The target, the transcriptional regulator MraZ from Actinomycetota: MFLGTYTPKLDDKGRLTLPAKFRDALAGGLMVTKSQDHSLAVYPRDEFEKLARRASQASRSNPEARAFLRSLAAATDEQHPDAQGRITLSADHRRYANLSKDCVVIGSVDYLEIWDAQAWQEYQQAHEENFSAATDETLRDII

The starting minibinder, 78 residues long: DNPDELKRILKHMLSRLRRQIRRLEKRGPGNRPRFRAFRSELRFIRRLVQRGNYFLAFREALYLDEEVEELEEEQRRQ

The site centred on a hydrophobic patch of the target's helices, formed by Phe48, Leu51, Ala55, Ala65, Phe68 and Leu72 and bordered by charged Arg54 and Glu64. The binder covered it with helices 1 and 3. All structures and outcomes here were computed, and none was measured. Each design was made from the best so far, called the parent.

## Design 1

Helix 3 took four replacements: Tyr54 to Leu, Leu56 to Met, Phe58 to Tyr and Arg59 to Glu. Tyr54 and Phe58 had rested on target Phe68, while Leu56 grazed target Asp110 and Arg59 formed a salt bridge with it. The design ranked far lower, with no reliable pose. A buried hydroxyl or repulsion from Asp110 may have contributed.

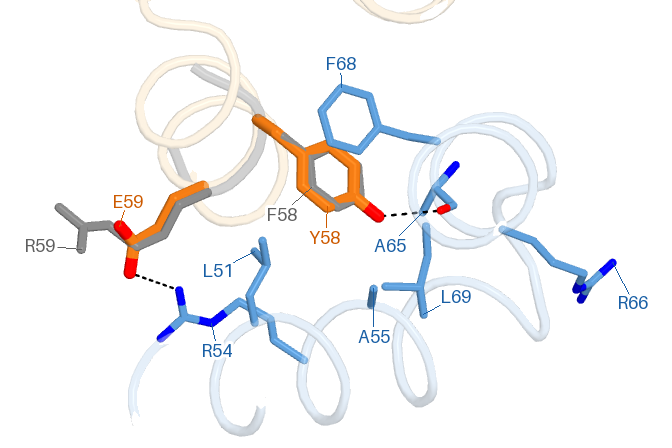
Phe58 to Tyr and Arg59 to Glu near target Leu51, Arg54 and Phe68, with old side chains gray, new ones orange and target residues blue. Each close-up shows one of several predicted models, with close polar atoms joined by dashes; the discussion ignores those that don't recur across predictions.

## Design 2

The replacements were Leu6 to Val, which had faced target Phe68, Ser71 and Leu72, and Phe55 to Tyr, against target Tyr43, Phe48 and Leu51. The pair underperformed badly in silico. Val6 reached only Phe68, while Tyr55 added a hydrogen bond to the target's Glu47 backbone, perhaps too little to repay burying a hydroxyl.

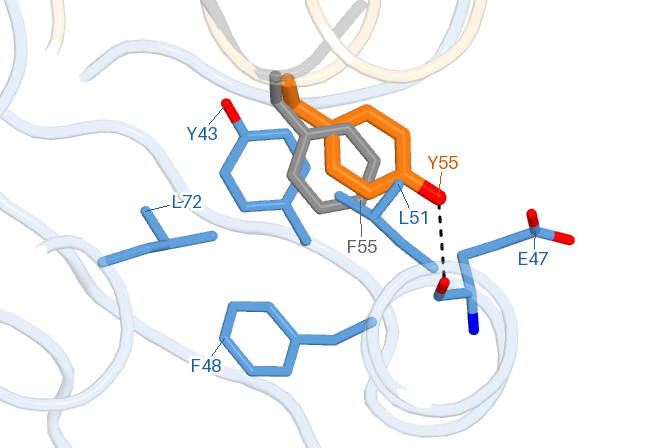
Phe55 to Tyr among target Tyr43, Glu47, Phe48 and Leu51.

## Design 3

Helix 3 received Leu56 to Ala, beside target Asp110 and Tyr111, and Asp65 to Ser, at a hydrogen bond to target Asn62. This design ranked higher and became the parent. Ala56 made no lasting contact, Ser65 only brushed Asn62, and binder Phe55 gained target Glu47. These contacts did not clearly explain the gain.

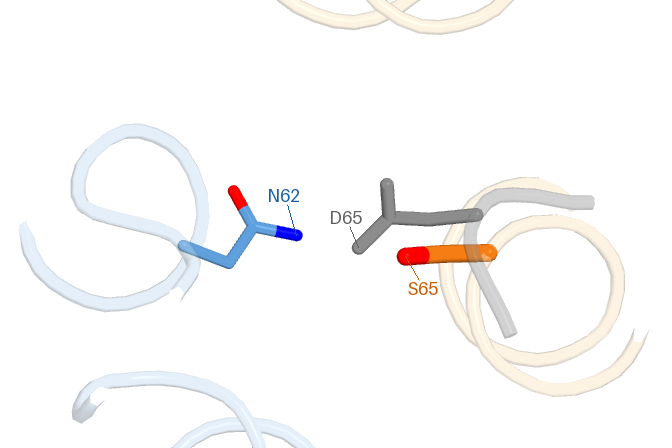
Asp65 to Ser beside target Asn62.

## Design 4

Ile9 to Val, Leu10 to Met and Tyr54 to Leu changed residues around target Phe68, and Leu62 to Tyr changed one lying on target Arg54 and Ala55. The result ranked far below the parent and could not be placed confidently. Reshaping so much hydrophobic surface probably spoiled the fit.

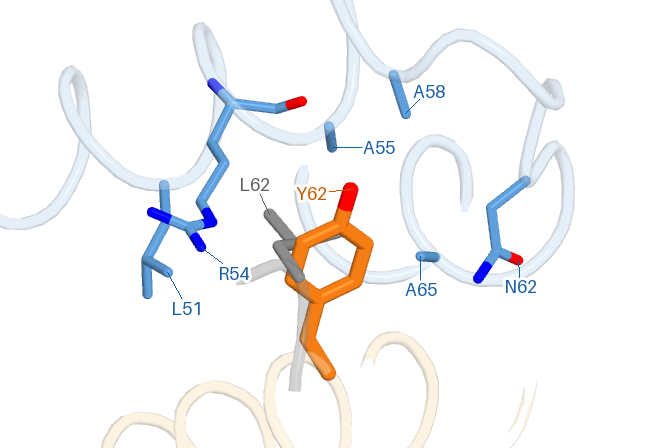
Leu62 to Tyr near target Arg54, Ala55 and Ala58.

## Design 5

This design combined Pro3 to Asp, Arg16 to Gln, Tyr63 to Pro and Glu66 to Arg. Pro3 had touched target Lys34 and Ser35, Arg16 target Asn62 and Glu64, and the other two target Arg54. It ranked much lower. In a shifted pose, Asp3 paired with Lys34, but the salt bridges to Glu64 and Arg54 vanished. Proline may also have distorted helix 3.

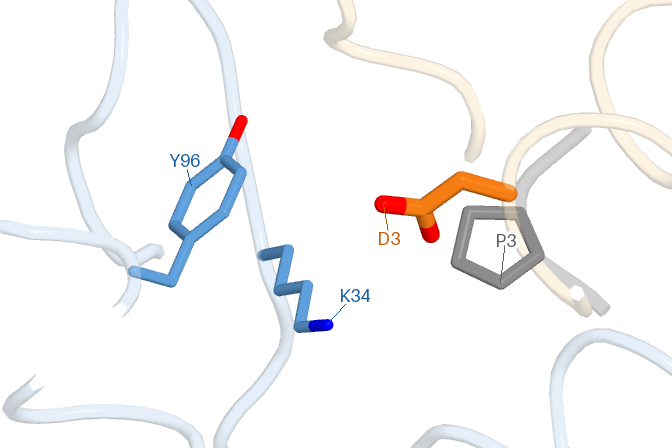
Pro3 to Asp near target Lys34 and Tyr96, with the old binder laid onto the new pose.

## Design 6

Leu6 to Val and Phe58 to Met, both over the hydrophobic patch, came with Arg51 to Leu near target Gln36 and Tyr63 to His on target Arg54. The design ranked about level with the parent, which was retained. Val6 and Met58 both reached target Phe68, though packing thinned elsewhere. Flexible, nonpolar methionine seemed a passable substitute for the ring.

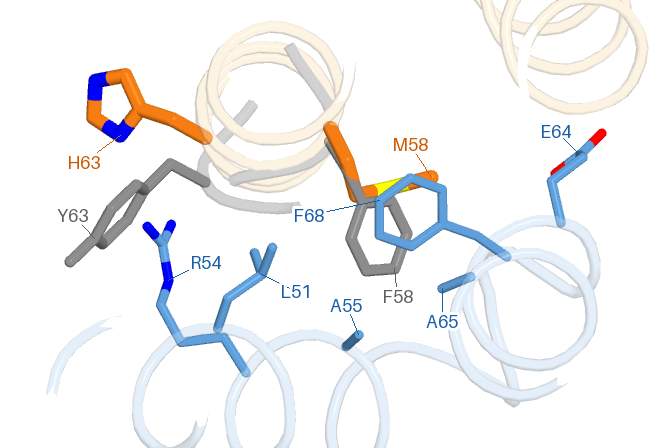
Phe58 to Met and Tyr63 to His near target Leu51, Arg54 and Phe68.

## Design 7

Leu6 to Thr and Ile9 to Leu altered helix 1 where it met target Phe68. Arg16 to Lys changed the partner of target Glu64, and Arg51 to Asn a residue skimming target Gln36. In silico, the set underperformed by a wide margin. No dependable pose emerged, possibly because the differently branched side chains fitted Phe68 poorly.

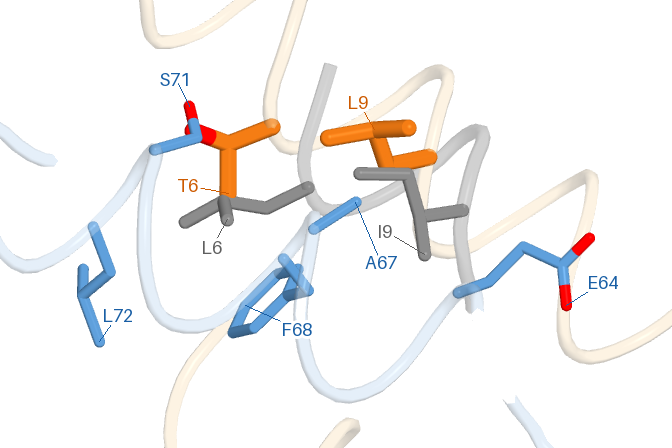
Ile9 to Leu and Leu6 to Thr near target Ala67, Phe68 and Leu72.

## Design 8

The replacements were Pro3 to Gln, Glu5 to Leu, Ile9 to Leu and Ser65 to Thr. Pro3 had sat against target Lys34 and Ser35, and Ile9 against target Glu64, Ala67 and Phe68; the others made only glancing contact. The design ranked far lower, its pose unresolved. Sharing Leu9 with Design 7 made that replacement a suspect, without isolating it.

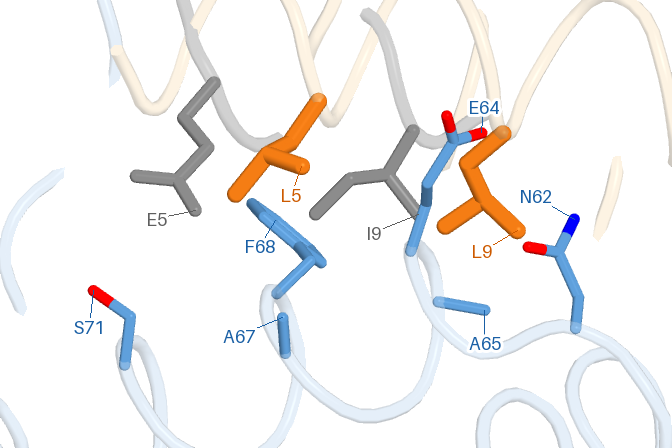
Ile9 to Leu and Glu5 to Leu near target Glu64, Phe68 and Ser71.

## Design 9

Phe58 to Tyr and Leu62 to Trp enlarged neighbours on helix 3 that had both touched target Ala55. Together they underperformed heavily in silico and gave no trustworthy pose. The surface around Ala55 may have lacked room for both.

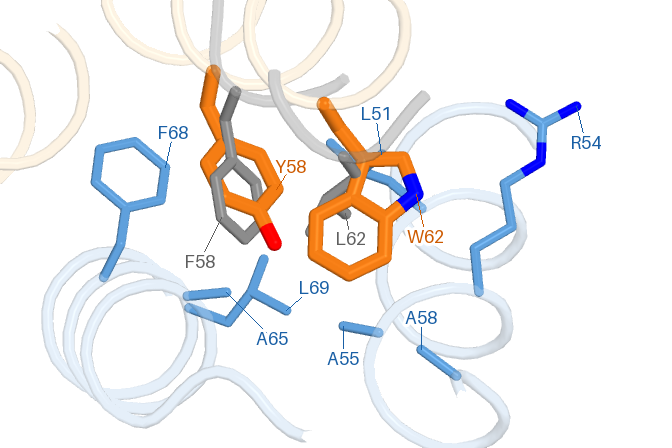
Phe58 to Tyr and Leu62 to Trp near target Leu51, Ala55 and Phe68.

## Design 10

Pro3 to Asn, by target Lys34, accompanied Tyr54 to Phe and Phe58 to Trp, both on target Phe68, and Tyr63 to Asp, on target Arg54. The design ranked lower. Trp58 hydrogen-bonded to the target's Ala65 backbone and Asp63 paired with Arg54, but Asn3 left Lys34 and binder Asn2 left target Ala75. Loosening the start of helix 1 may have outweighed the new bonds.

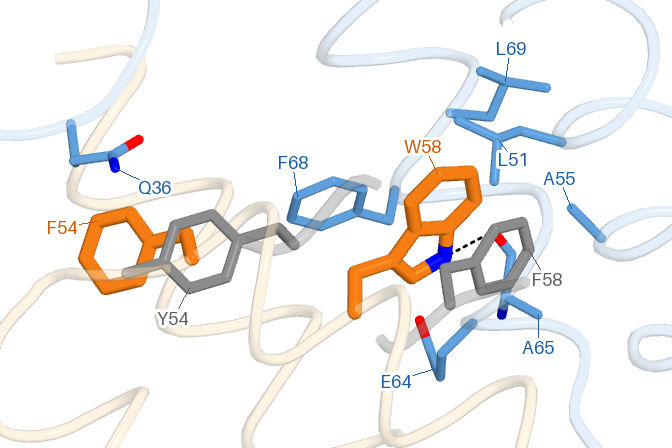
Phe58 to Trp and Tyr54 to Phe near target Ala65, Phe68 and Leu69.

## Design 11

This design carried Leu6 to Gln, His12 to Gln, Phe35 to Ala and Asn53 to Arg. Leu6 had touched target Phe68, Ser71 and Leu72, His12 target Glu64, and loop residue Asn53 target Tyr111; Phe35 in helix 2 had no stable contact. It outperformed the parent in silico and replaced it.

Arg53 added a hydrogen bond to Tyr111, while Gln6 kept only Phe68 and Gln12 lost the bond to Glu64. Binder Glu5 now bonded to Ser71, and binder Phe55 reached Leu72. These gains plausibly offset the losses, though no single replacement could be credited.

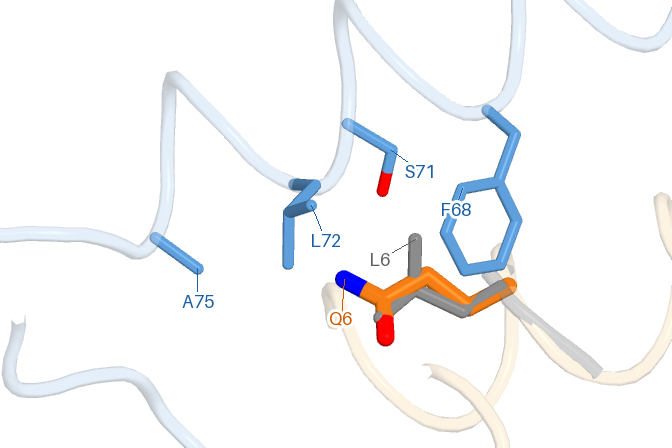
Leu6 to Gln near target Phe68, Ser71 and Leu72.

## Design 12

Pro3 to Val changed the residue against target Lys34, Ser35 and Tyr96, and Arg59 to Leu one against target Leu51. The pair ranked far lower. Val3 lost Ser35 and Leu59 added target Ala55, while the pose moved and the hydrogen bonds from binder Glu5 and Arg53 broke. The new packing may have drawn the binder out of register.

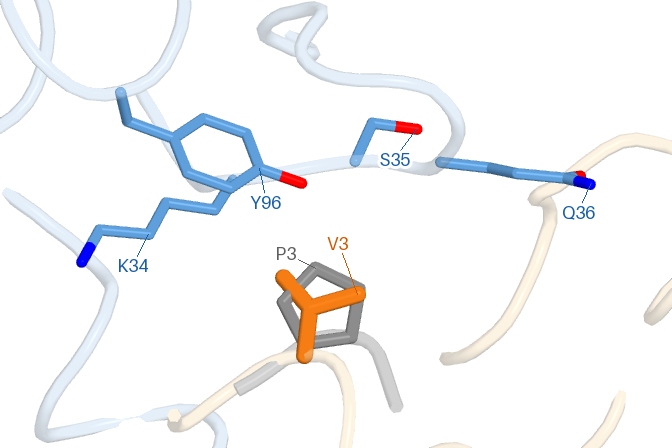
Pro3 to Val near target Lys34, Ser35 and Tyr96.

## Design 13

Glu5 to Asn shortened a hydrogen-bond partner of target Ser71. Gln12 to Met, Gly52 to Glu and Glu69 to Arg changed residues that had grazed target Glu64, Gln36 and Ser61, respectively. The design underperformed in silico. Met12 settled on Glu64, but Asn5 hardly reached Ser71, and Glu52 lay near target Asp37, where like charges may have repelled.

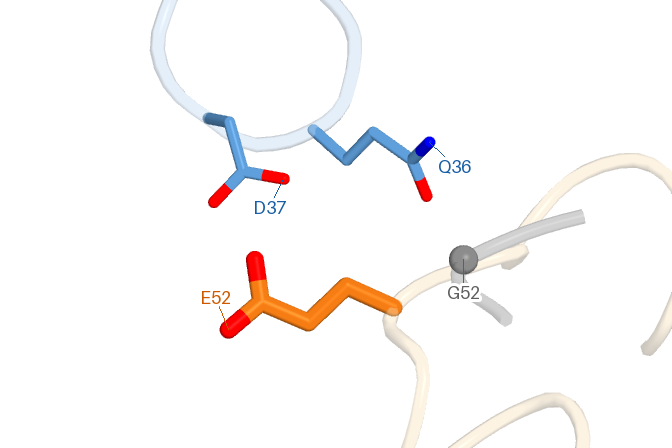
Gly52 to Glu beside target Gln36 and Asp37.

## Design 14

Four residues on the hydrophobic patch changed: Gln6 to Leu, Leu10 to Met, Phe55 to Ile and Phe58 to Trp. The result ranked below the parent. Leu6 regained target Ser71 and Leu72, and Trp58 bonded to the target's Ala65 backbone, but the pose shifted and Ile55 missed target Phe48 and Leu51. Isoleucine probably could not span the ring's pocket.

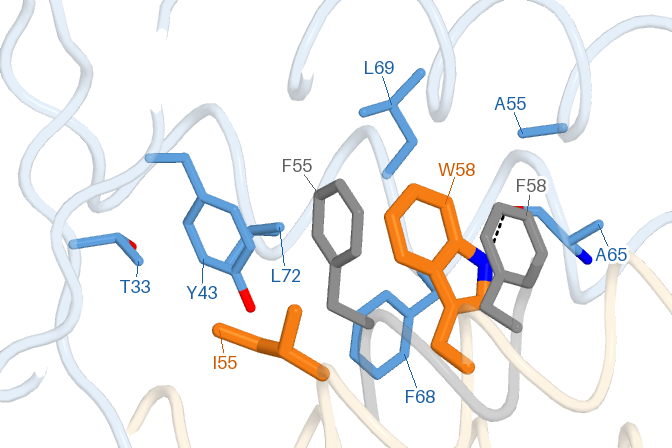
Phe58 to Trp and Phe55 to Ile near target Tyr43, Phe68 and Leu72.

## Design 15

Helix 1 took Asn2 to Ser, on target Ala75, and Arg16 to Tyr, at the link to target Asn62 and Glu64. This pair ranked lower. Ser2 kept Ala75 and bonded through its backbone to target Ser71, whereas Tyr16 found no steady partner. Losing the salt bridge was the likelier cost.

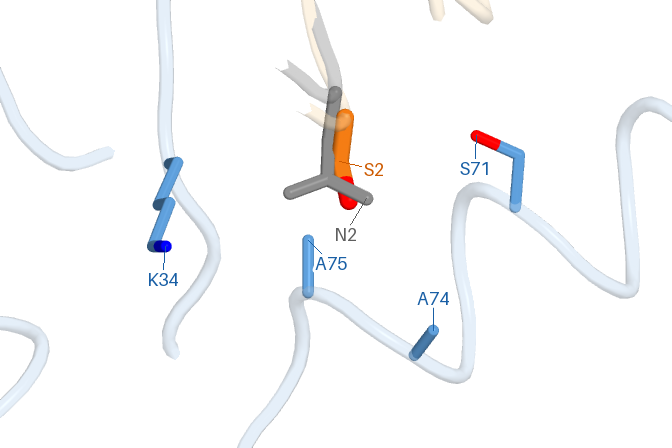
Asn2 to Ser near target Ser71 and Ala75.

## Design 16

Asn2 to Trp and Gln6 to Val changed contacts with target Ala75 and Phe68, while Gln12 to His and Met13 to Lys lay by target Glu64. The design underperformed sharply in silico. Trp2, His12 and Lys13 all made new hydrogen bonds, but binder Pro3 lost target Lys34 and binder Phe55 lost target Leu72. The contacts left the size of the drop unexplained.

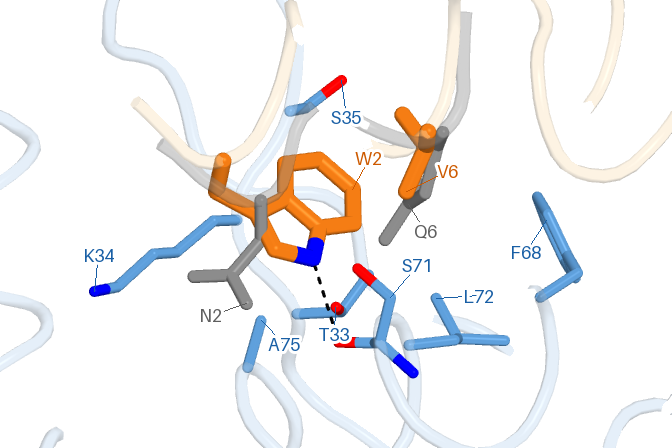
Asn2 to Trp and Gln6 to Val near target Lys34, Phe68 and Ser71.

## Design 17

Gln6 to Ser and Phe55 to Tyr, over the hydrophobic patch, were joined by Arg16 to His and Glu66 to Tyr, at the salt bridges to target Glu64 and Arg54. The design ranked far lower and had no convincing pose. Removing both charge pairs while putting a hydroxyl in the pocket was probably too disruptive.

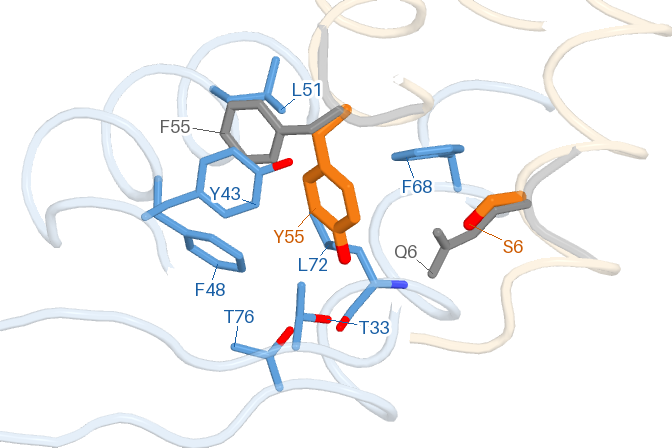
Phe55 to Tyr and Gln6 to Ser near target Tyr43, Phe48 and Phe68, with the variant laid onto the parent's pose.

## What the target favored

Design 11 was the best overall and ranked above the start. It carried Leu6 to Gln, His12 to Gln, Phe35 to Ala, Asn53 to Arg, Leu56 to Ala and Asp65 to Ser.

Its sequence: DNPDEQKRILKQMLSRLRRQIRRLEKRGPGNRPRARAFRSELRFIRRLVQRGRYFAAFREALYLSEEVEELEEEQRRQ

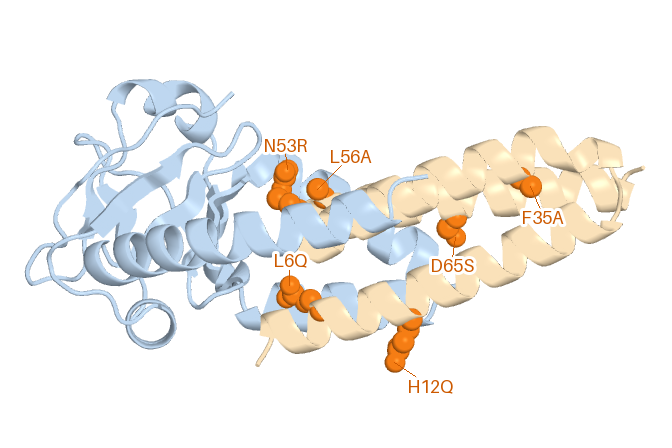
The final complex, with the target pale blue, the binder pale orange and side chains that differ from the start as orange spheres.

The predictions favored a closely fitted hydrophobic core: binder Phe55 against target Tyr43, Phe48, Leu51 and Leu72, binder Ile9, Leu10, Tyr54 and Phe58 around target Phe68, and binder Leu62 on target Ala55. Met58 was tolerated in one combination, and position 6 accepted polar Gln.

At the rim, they favored binder Arg16 and Glu66 opposite target Glu64 and Arg54, and hydrogen bonds from binder Glu5 and Arg53 to target Ser71 and Tyr111. Binder Pro3 and Arg59 were best left in place.

Because replacements always came in groups, the cautions remained inferences. The predictions disfavored designs with Tyr at binder position 55 or 58, Trp at 58, an aromatic ring at 62, a replaced Ile9 or a lost rim salt bridge at 16 or 66. Extra contacts often failed to raise the rank when existing ones were disturbed.